Biochemist: The target is a bacterial stress responsive alpha-beta barrel domain protein.

Target sequence: MKKFVLLALSLSLAFMSSNSLADHHKKSSAKQSVYRHVVCFKFKDEATENQITAIEKAFAALPSKIKSITGYEWGTNVSPENLAQGYTHCFIVSFKNKKGLEAYLPHKDHKAFVEQLLPVLDKAFVIDFVAK

Starting nanobody, numbered sequentially along the chain: EVQLVESGGGLVQPGRSLTLSCAASGFKVLAYKMGWYRQAPGKQRELVAAIWWQGPDYADSVKGRFTISRDNAKNSIYLQMNSLRPEDTALYYCAAAFLFEKDFKYWGQGTQVTVSS

This is the structural model for those sequences.
Amino acid sequence: MKKFVLLALSLSLAFMSSNSLADHHKKSSAKQSVYRHVVCFKFKDEATENQITAIEKAFAALPSKIKSITGYEWGTNVSPENLAQGYTHCFIVSFKNKKGLEAYLPHKDHKAFVEQLLPVLDKAFVIDFVAK
Amino acid sequence: EVQLVESGGGLVQPGRSLTLSCAASGFKVLAYKMGWYRQAPGKQRELVAAIWWQGPDYADSVKGRFTISRDNAKNSIYLQMNSLRPEDTALYYCAAAFLFEKDFKYWGQGTQVTVSS
């Protein structure tokens, strides 16, 4: 859906404040449950290898610019099951908790990355979860 | 510094057309949700049309008559208003929000459209 409802889908970033993942009766003591922000991209058919590589490098530069990021890894799809629905890239950005994500989303370097990304991006798929 | 500057309003007769423009500075319009709102006297402000990265959306009352568009090179959005009616008379505002923000944060000063014989 291309309406403002899809803008709620840009919550790809935030709608995962679903506290249901935090079904622990434990306080700060035990495990620090890592907040995982999982982002997959499908690039436009006309995107060149150089353009895609530039995005890969730009994303990889964010951890050094945005202090709330505690982990970062990514790769391209190698699954043989043919269930990726056209997505080719997956990035996992980790934070100490949801407040880390909330600092990341409006950060000037993240916004600049989005401005670089959108001209070559076909679609994105995002799941956020708190590690169990 | 973010600025939104509307232009193109005026007095027009029913059935005629008018194009509104909104020039944005301080951000790239492609990465923002951009919208046109209008407010008639004594009425609440209402969304007319919006455009974001994946395309446009329209209020039912203007579908088929109004077209929103974006020019990334000029960092501007436009509202082409065809078949204007007296009830389209309003102050028209340009508005913007970063894609991941819920509410429109930036607003222009408005441009008046008056449709009358």

Structural biologist: Every structure and outcome here is a computed prediction, not a laboratory measurement.

Biochemist: How does the nanobody mutation K33->R compare with the starting design?

Structural biologist: It probably outperforms it, and becomes the current lead. In CDR1, K33 rests against the target's F4. Arginine keeps the positive charge but finds no stable partner, and the binder shifts position. The contacts at this site don't explain the gain.

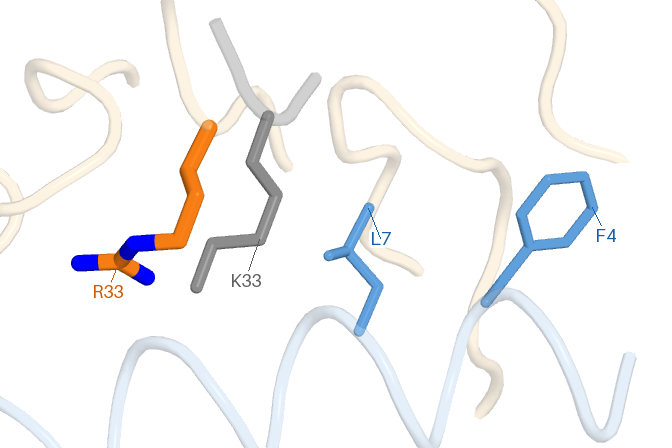
K33->R near target F4 and L7, with the old side chain gray, the new one orange and target residues blue. The close-ups each come from a single predicted structure, whose polar contacts are dashed; the text follows the consensus of the predictions, so the two can differ.

Biochemist: Does F98->I + F100->W tighten or loosen the modelled complex?

Structural biologist: It loosens it greatly. In the current lead's CDR3, F98 lies against target K111 and V114, and F100 against target H110. The candidate has no reliable docking position. Isoleucine may cover too little of that helix, or tryptophan may crowd it, but the two effects can't be separated.

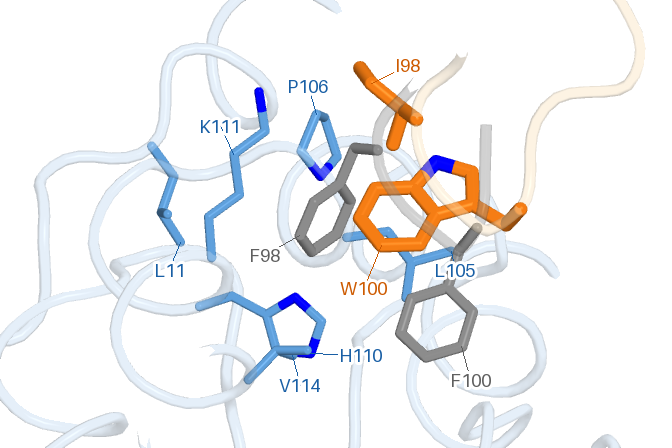
F98->I + F100->W with target L105, H110, K111 and V114.

Biochemist: Is W53->E worth pursuing for binding?

Structural biologist: No, it is predicted to bind far worse. W53 in CDR2 spreads across target L118, L121, D122 and K123, where a helix gives way to a strand. With glutamate, no convincing complex forms. It likely suffers both from leaving the leucines uncovered and from bringing negative charge near D122.

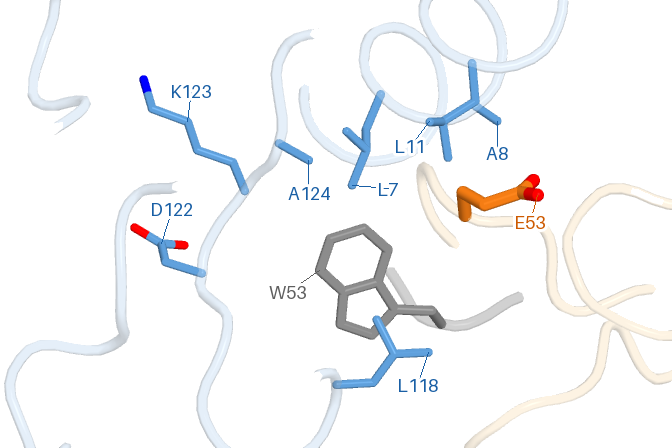
W53->E laid onto the earlier pose, with target L118, D122 and K123.

Biochemist: Does Q54->W + G55->M build on the current lead or undermine it?

Structural biologist: It severely undermines predicted binding. In CDR2, Q54 hydrogen-bonds to the backbone of target D122, while G55 has no regular partner. After the mutations, the binder's placement is uncertain. Losing the glutamine amide could matter, as could replacing a flexible glycine in the loop.

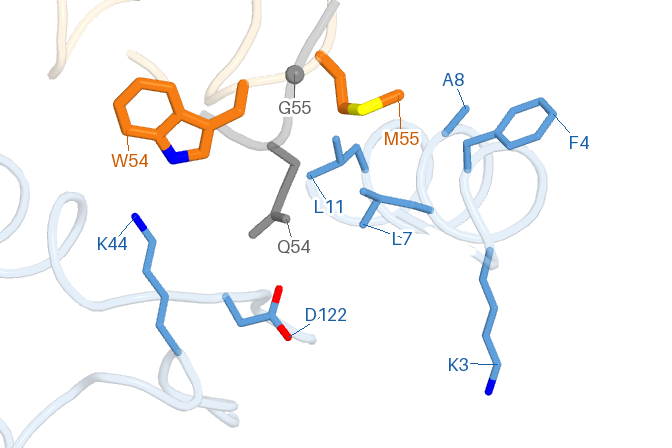
Q54->W + G55->M with target F4, L7, L11 and D122.

Biochemist: Would W53->M + K102->F count as affinity maturation?

Structural biologist: No, expected affinity falls sharply, and no clear binding mode remains. Methionine is hydrophobic, but probably too narrow to replace the tryptophan over target L118 and L121 through K123. The binder's K102, in CDR3, has no persistent contact to lose, though phenylalanine there may carry its own cost.

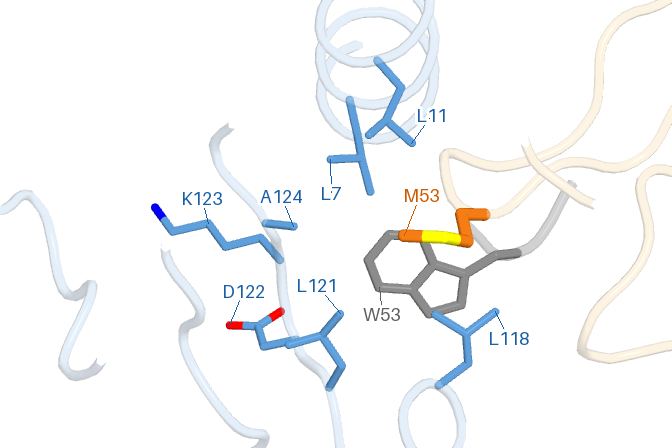
W53->M laid onto the earlier pose, with target L118, L121, D122 and K123.

Biochemist: How does L99->D fare against the current lead?

Structural biologist: It probably underperforms by a wide margin. L99 in CDR3 only grazes target L118, yet with aspartate the binder can't be placed reliably. A charge may be costly beside that hydrophobic surface, or the leucine may help shape the loop.

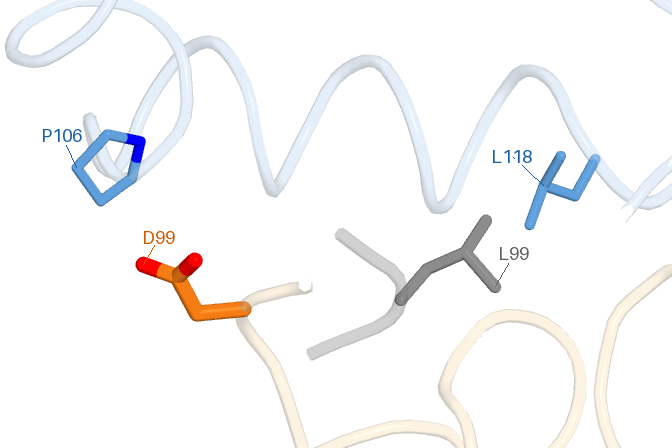
L99->D laid onto the earlier pose, with target P106 and L118.

Biochemist: Is the modelled complex tighter or looser with R33->V + F98->W?

Structural biologist: Tighter, so this candidate becomes the current lead. In a shifted pose, the binder's W98 meets target K111 and V114, as F98 does. The larger ring may better cover the valine and the lysine's hydrocarbon stem. V33, like the arginine, has no stable contact in this comparison, but either mutation could be responsible.

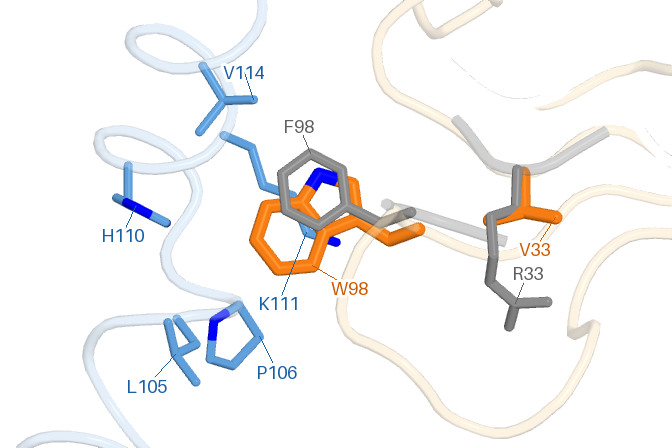
R33->V + F98->W with target L105, H110, K111 and V114.

Biochemist: Is there a binding case for W53->F?

Structural biologist: No, predicted binding is worse. Phenylalanine still reaches target L118, L121 and D122, but loses K123. The binder also moves, and its A31 parts from target E115. A smaller aromatic ring seems enough to keep a defined complex without fully replacing tryptophan.

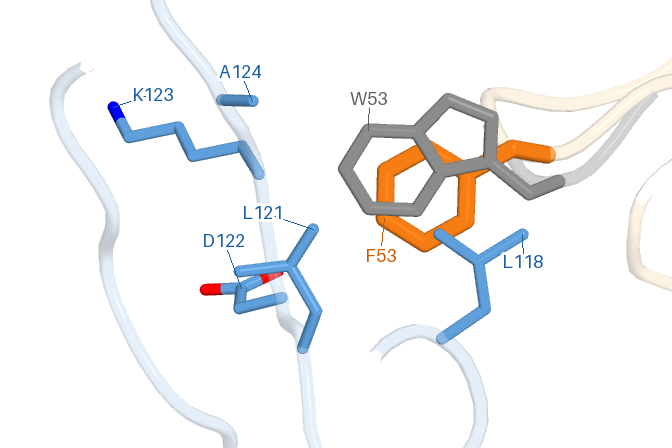
W53->F with target L118, L121, D122 and K123, the old binder laid onto the new pose.

Biochemist: Does Y32->E + L99->H add to the current lead's strengths or detract from them?

Structural biologist: It detracts heavily in the prediction. Y32 in CDR1 brushes target K111, and L99 in CDR3 skims target V114 and L118. The candidate has no settled position. Glutamate might look like a partner for the lysine, but making these residues more polar may disturb the loops or their hydrophobic surroundings.

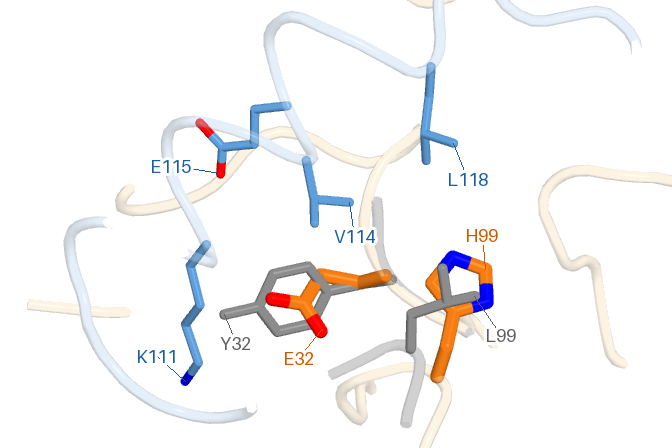
Y32->E + L99->H laid onto the earlier pose, with target K111, V114, E115 and L118.

Biochemist: Is F27->I an affinity-maturing mutation?

Structural biologist: No, computed affinity stays about flat, and the current lead stands. F27 in CDR1 makes glancing contact with target E115. Isoleucine loses it and the pose shifts, which suggests that this contact contributes little.

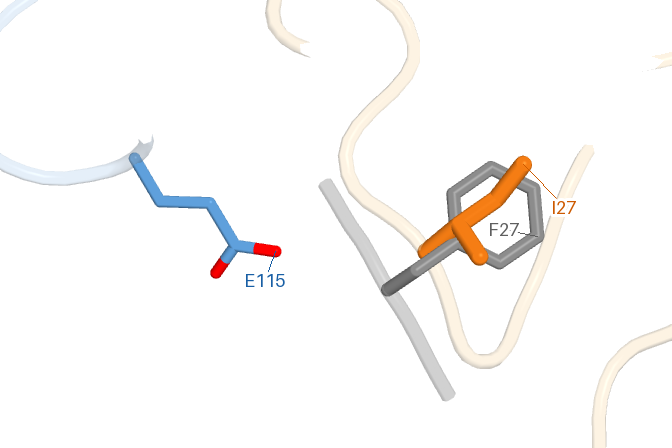
F27->I near target E115.

Biochemist: How does A31->T + W53->F compare with the current lead?

Structural biologist: It probably falls short. In CDR1, threonine keeps alanine's contact with target E115 and also reaches L118. However, F53 holds only target L118 and L121, giving up D122 and K123, and the binder's K28 comes away from E115. W53->F is unfavorable alone, so threonine isn't necessarily harmful, but it offers no rescue.

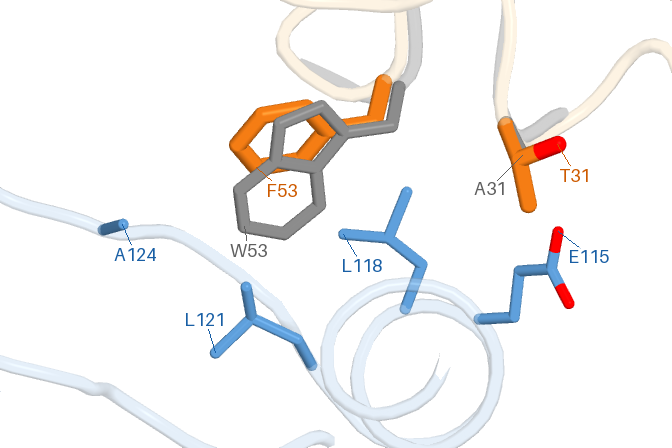
A31->T + W53->F with target E115, L118 and L121, the old binder laid onto the new pose.

Biochemist: Does Y32->D + W53->L tighten or loosen the computed complex?

Structural biologist: It loosens it drastically, leaving no trustworthy arrangement. Leucine probably can't span target L118 and L121 through K123 as the flat tryptophan does. Aspartate also removes the tyrosine ring that lightly touches target K111, so the loss can't be assigned to one mutation.

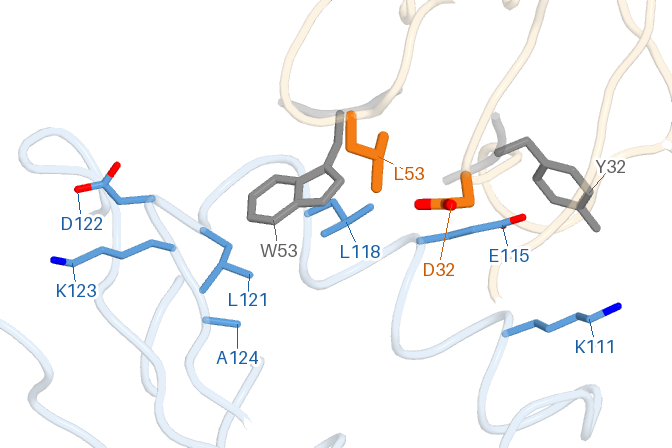
Y32->D + W53->L laid onto the earlier pose, with target K111, L118, L121 and K123.

Biochemist: Is W98->V + L99->M worth taking further?

Structural biologist: No, it is expected to bind far worse. The binder's W98 sits against target K111 and V114, with L99 at the edge of V114 and L118. The candidate doesn't dock convincingly. Methionine is a fairly conservative replacement, so I suspect the missing ring at 98, though neither mutation is isolated.

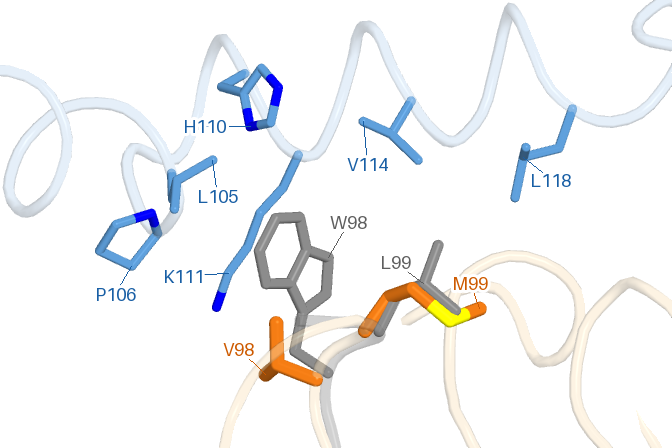
W98->V + L99->M laid onto the earlier pose, with target K111, V114 and L118.

Biochemist: Does W53->F + K102->G reinforce the current lead or undermine it?

Structural biologist: It undermines predicted binding. F53 keeps target L118 and L121 but loses D122 and K123, and as the pose moves, the binder's A31 leaves target E115. G102 gains a faint contact with target F4 and A8, which apparently can't make up for the smaller ring.

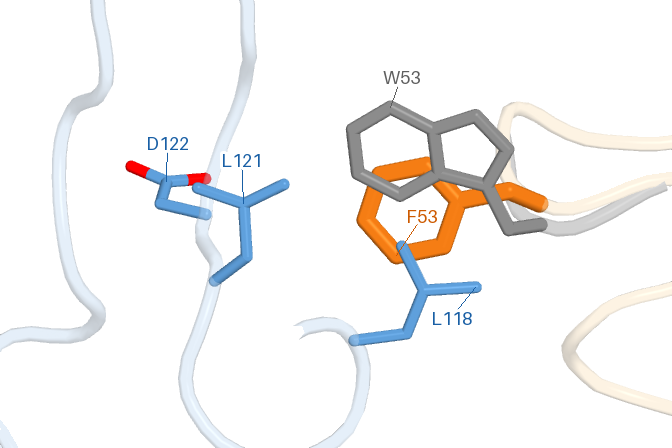
W53->F with target L118, L121 and D122, the old binder laid onto the new pose.

Biochemist: Would P56->T + A97->K mature affinity?

Structural biologist: Yes, predicted affinity improves, and this becomes the current lead. Neither position 56 in CDR2 nor 97 in CDR3 steadily touches the target, before or after. The gains appear elsewhere: the binder's Q54 regains its hydrogen bond to the backbone of target D122, A59 meets target F4, and F100 meets target F15. One or both mutations may act indirectly by adjusting the loops.

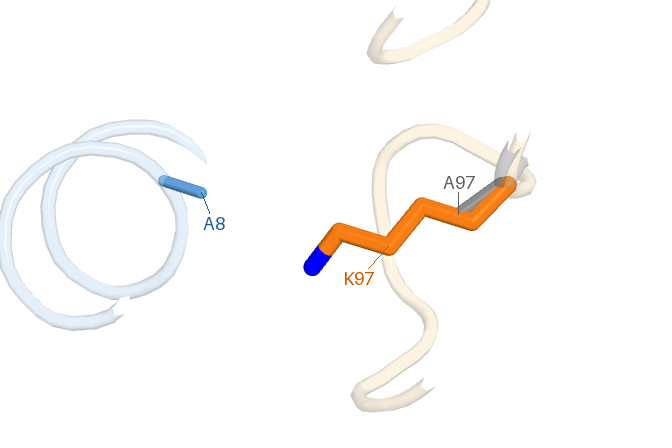
A97->K near target A8, the old binder laid onto the new pose.

Biochemist: Which candidate ranks best overall?

Structural biologist: That one, which carries K33->V + P56->T + A97->K + F98->W relative to the start. It is predicted to bind far better than the starting design, with a confidently modelled interface.

Its sequence: EVQLVESGGGLVQPGRSLTLSCAASGFKVLAYVMGWYRQAPGKQRELVAAIWWQGTDYADSVKGRFTISRDNAKNSIYLQMNSLRPEDTALYYCAAKWLFEKDFKYWGQGTQVTVSS

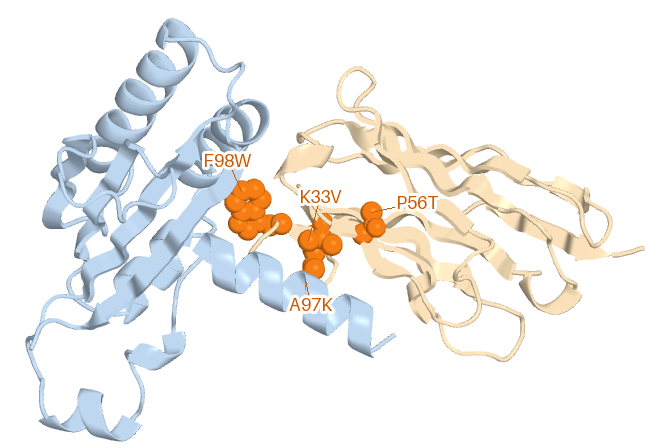
The whole final complex, with the target pale blue, the binder pale orange and side chains that differ from the start as orange spheres.

Biochemist: What does this target want from a binder?

Structural biologist: The predictions favor large aromatic side chains against its hydrophobic helical surfaces. In the final complex, the binder's W53 bridges target L11 and F15 on one side and L118, L121 and K123 on the other. W98 covers target K111 and V114 and hydrogen-bonds to the backbone of L105, which a phenylalanine side chain cannot do. F100 nestles among target S12, F15, M16, L105 and H110.

Around these, the binder's Q54 bonds to the backbone of target D122, K28 and A31 meet target E115, and L30 covers target L118 and P119. The binder's V33, L47, W52, D57 and A59 line the target's N-terminal helix.

The predictions disfavor shrinking W53: every candidate with phenylalanine there is worse, and every one with a nonaromatic residue is far worse. They also disfavor aspartate at binder position 99, despite the leucine's light contact. From paired mutations only, they caution against a nonaromatic residue at 98, an acid at 32, or bulky residues at 54 and 55. They favor keeping the aromatic anchors and varying the positions around them, such as 33, 56 and 97, where a mutation can help without making a new contact itself.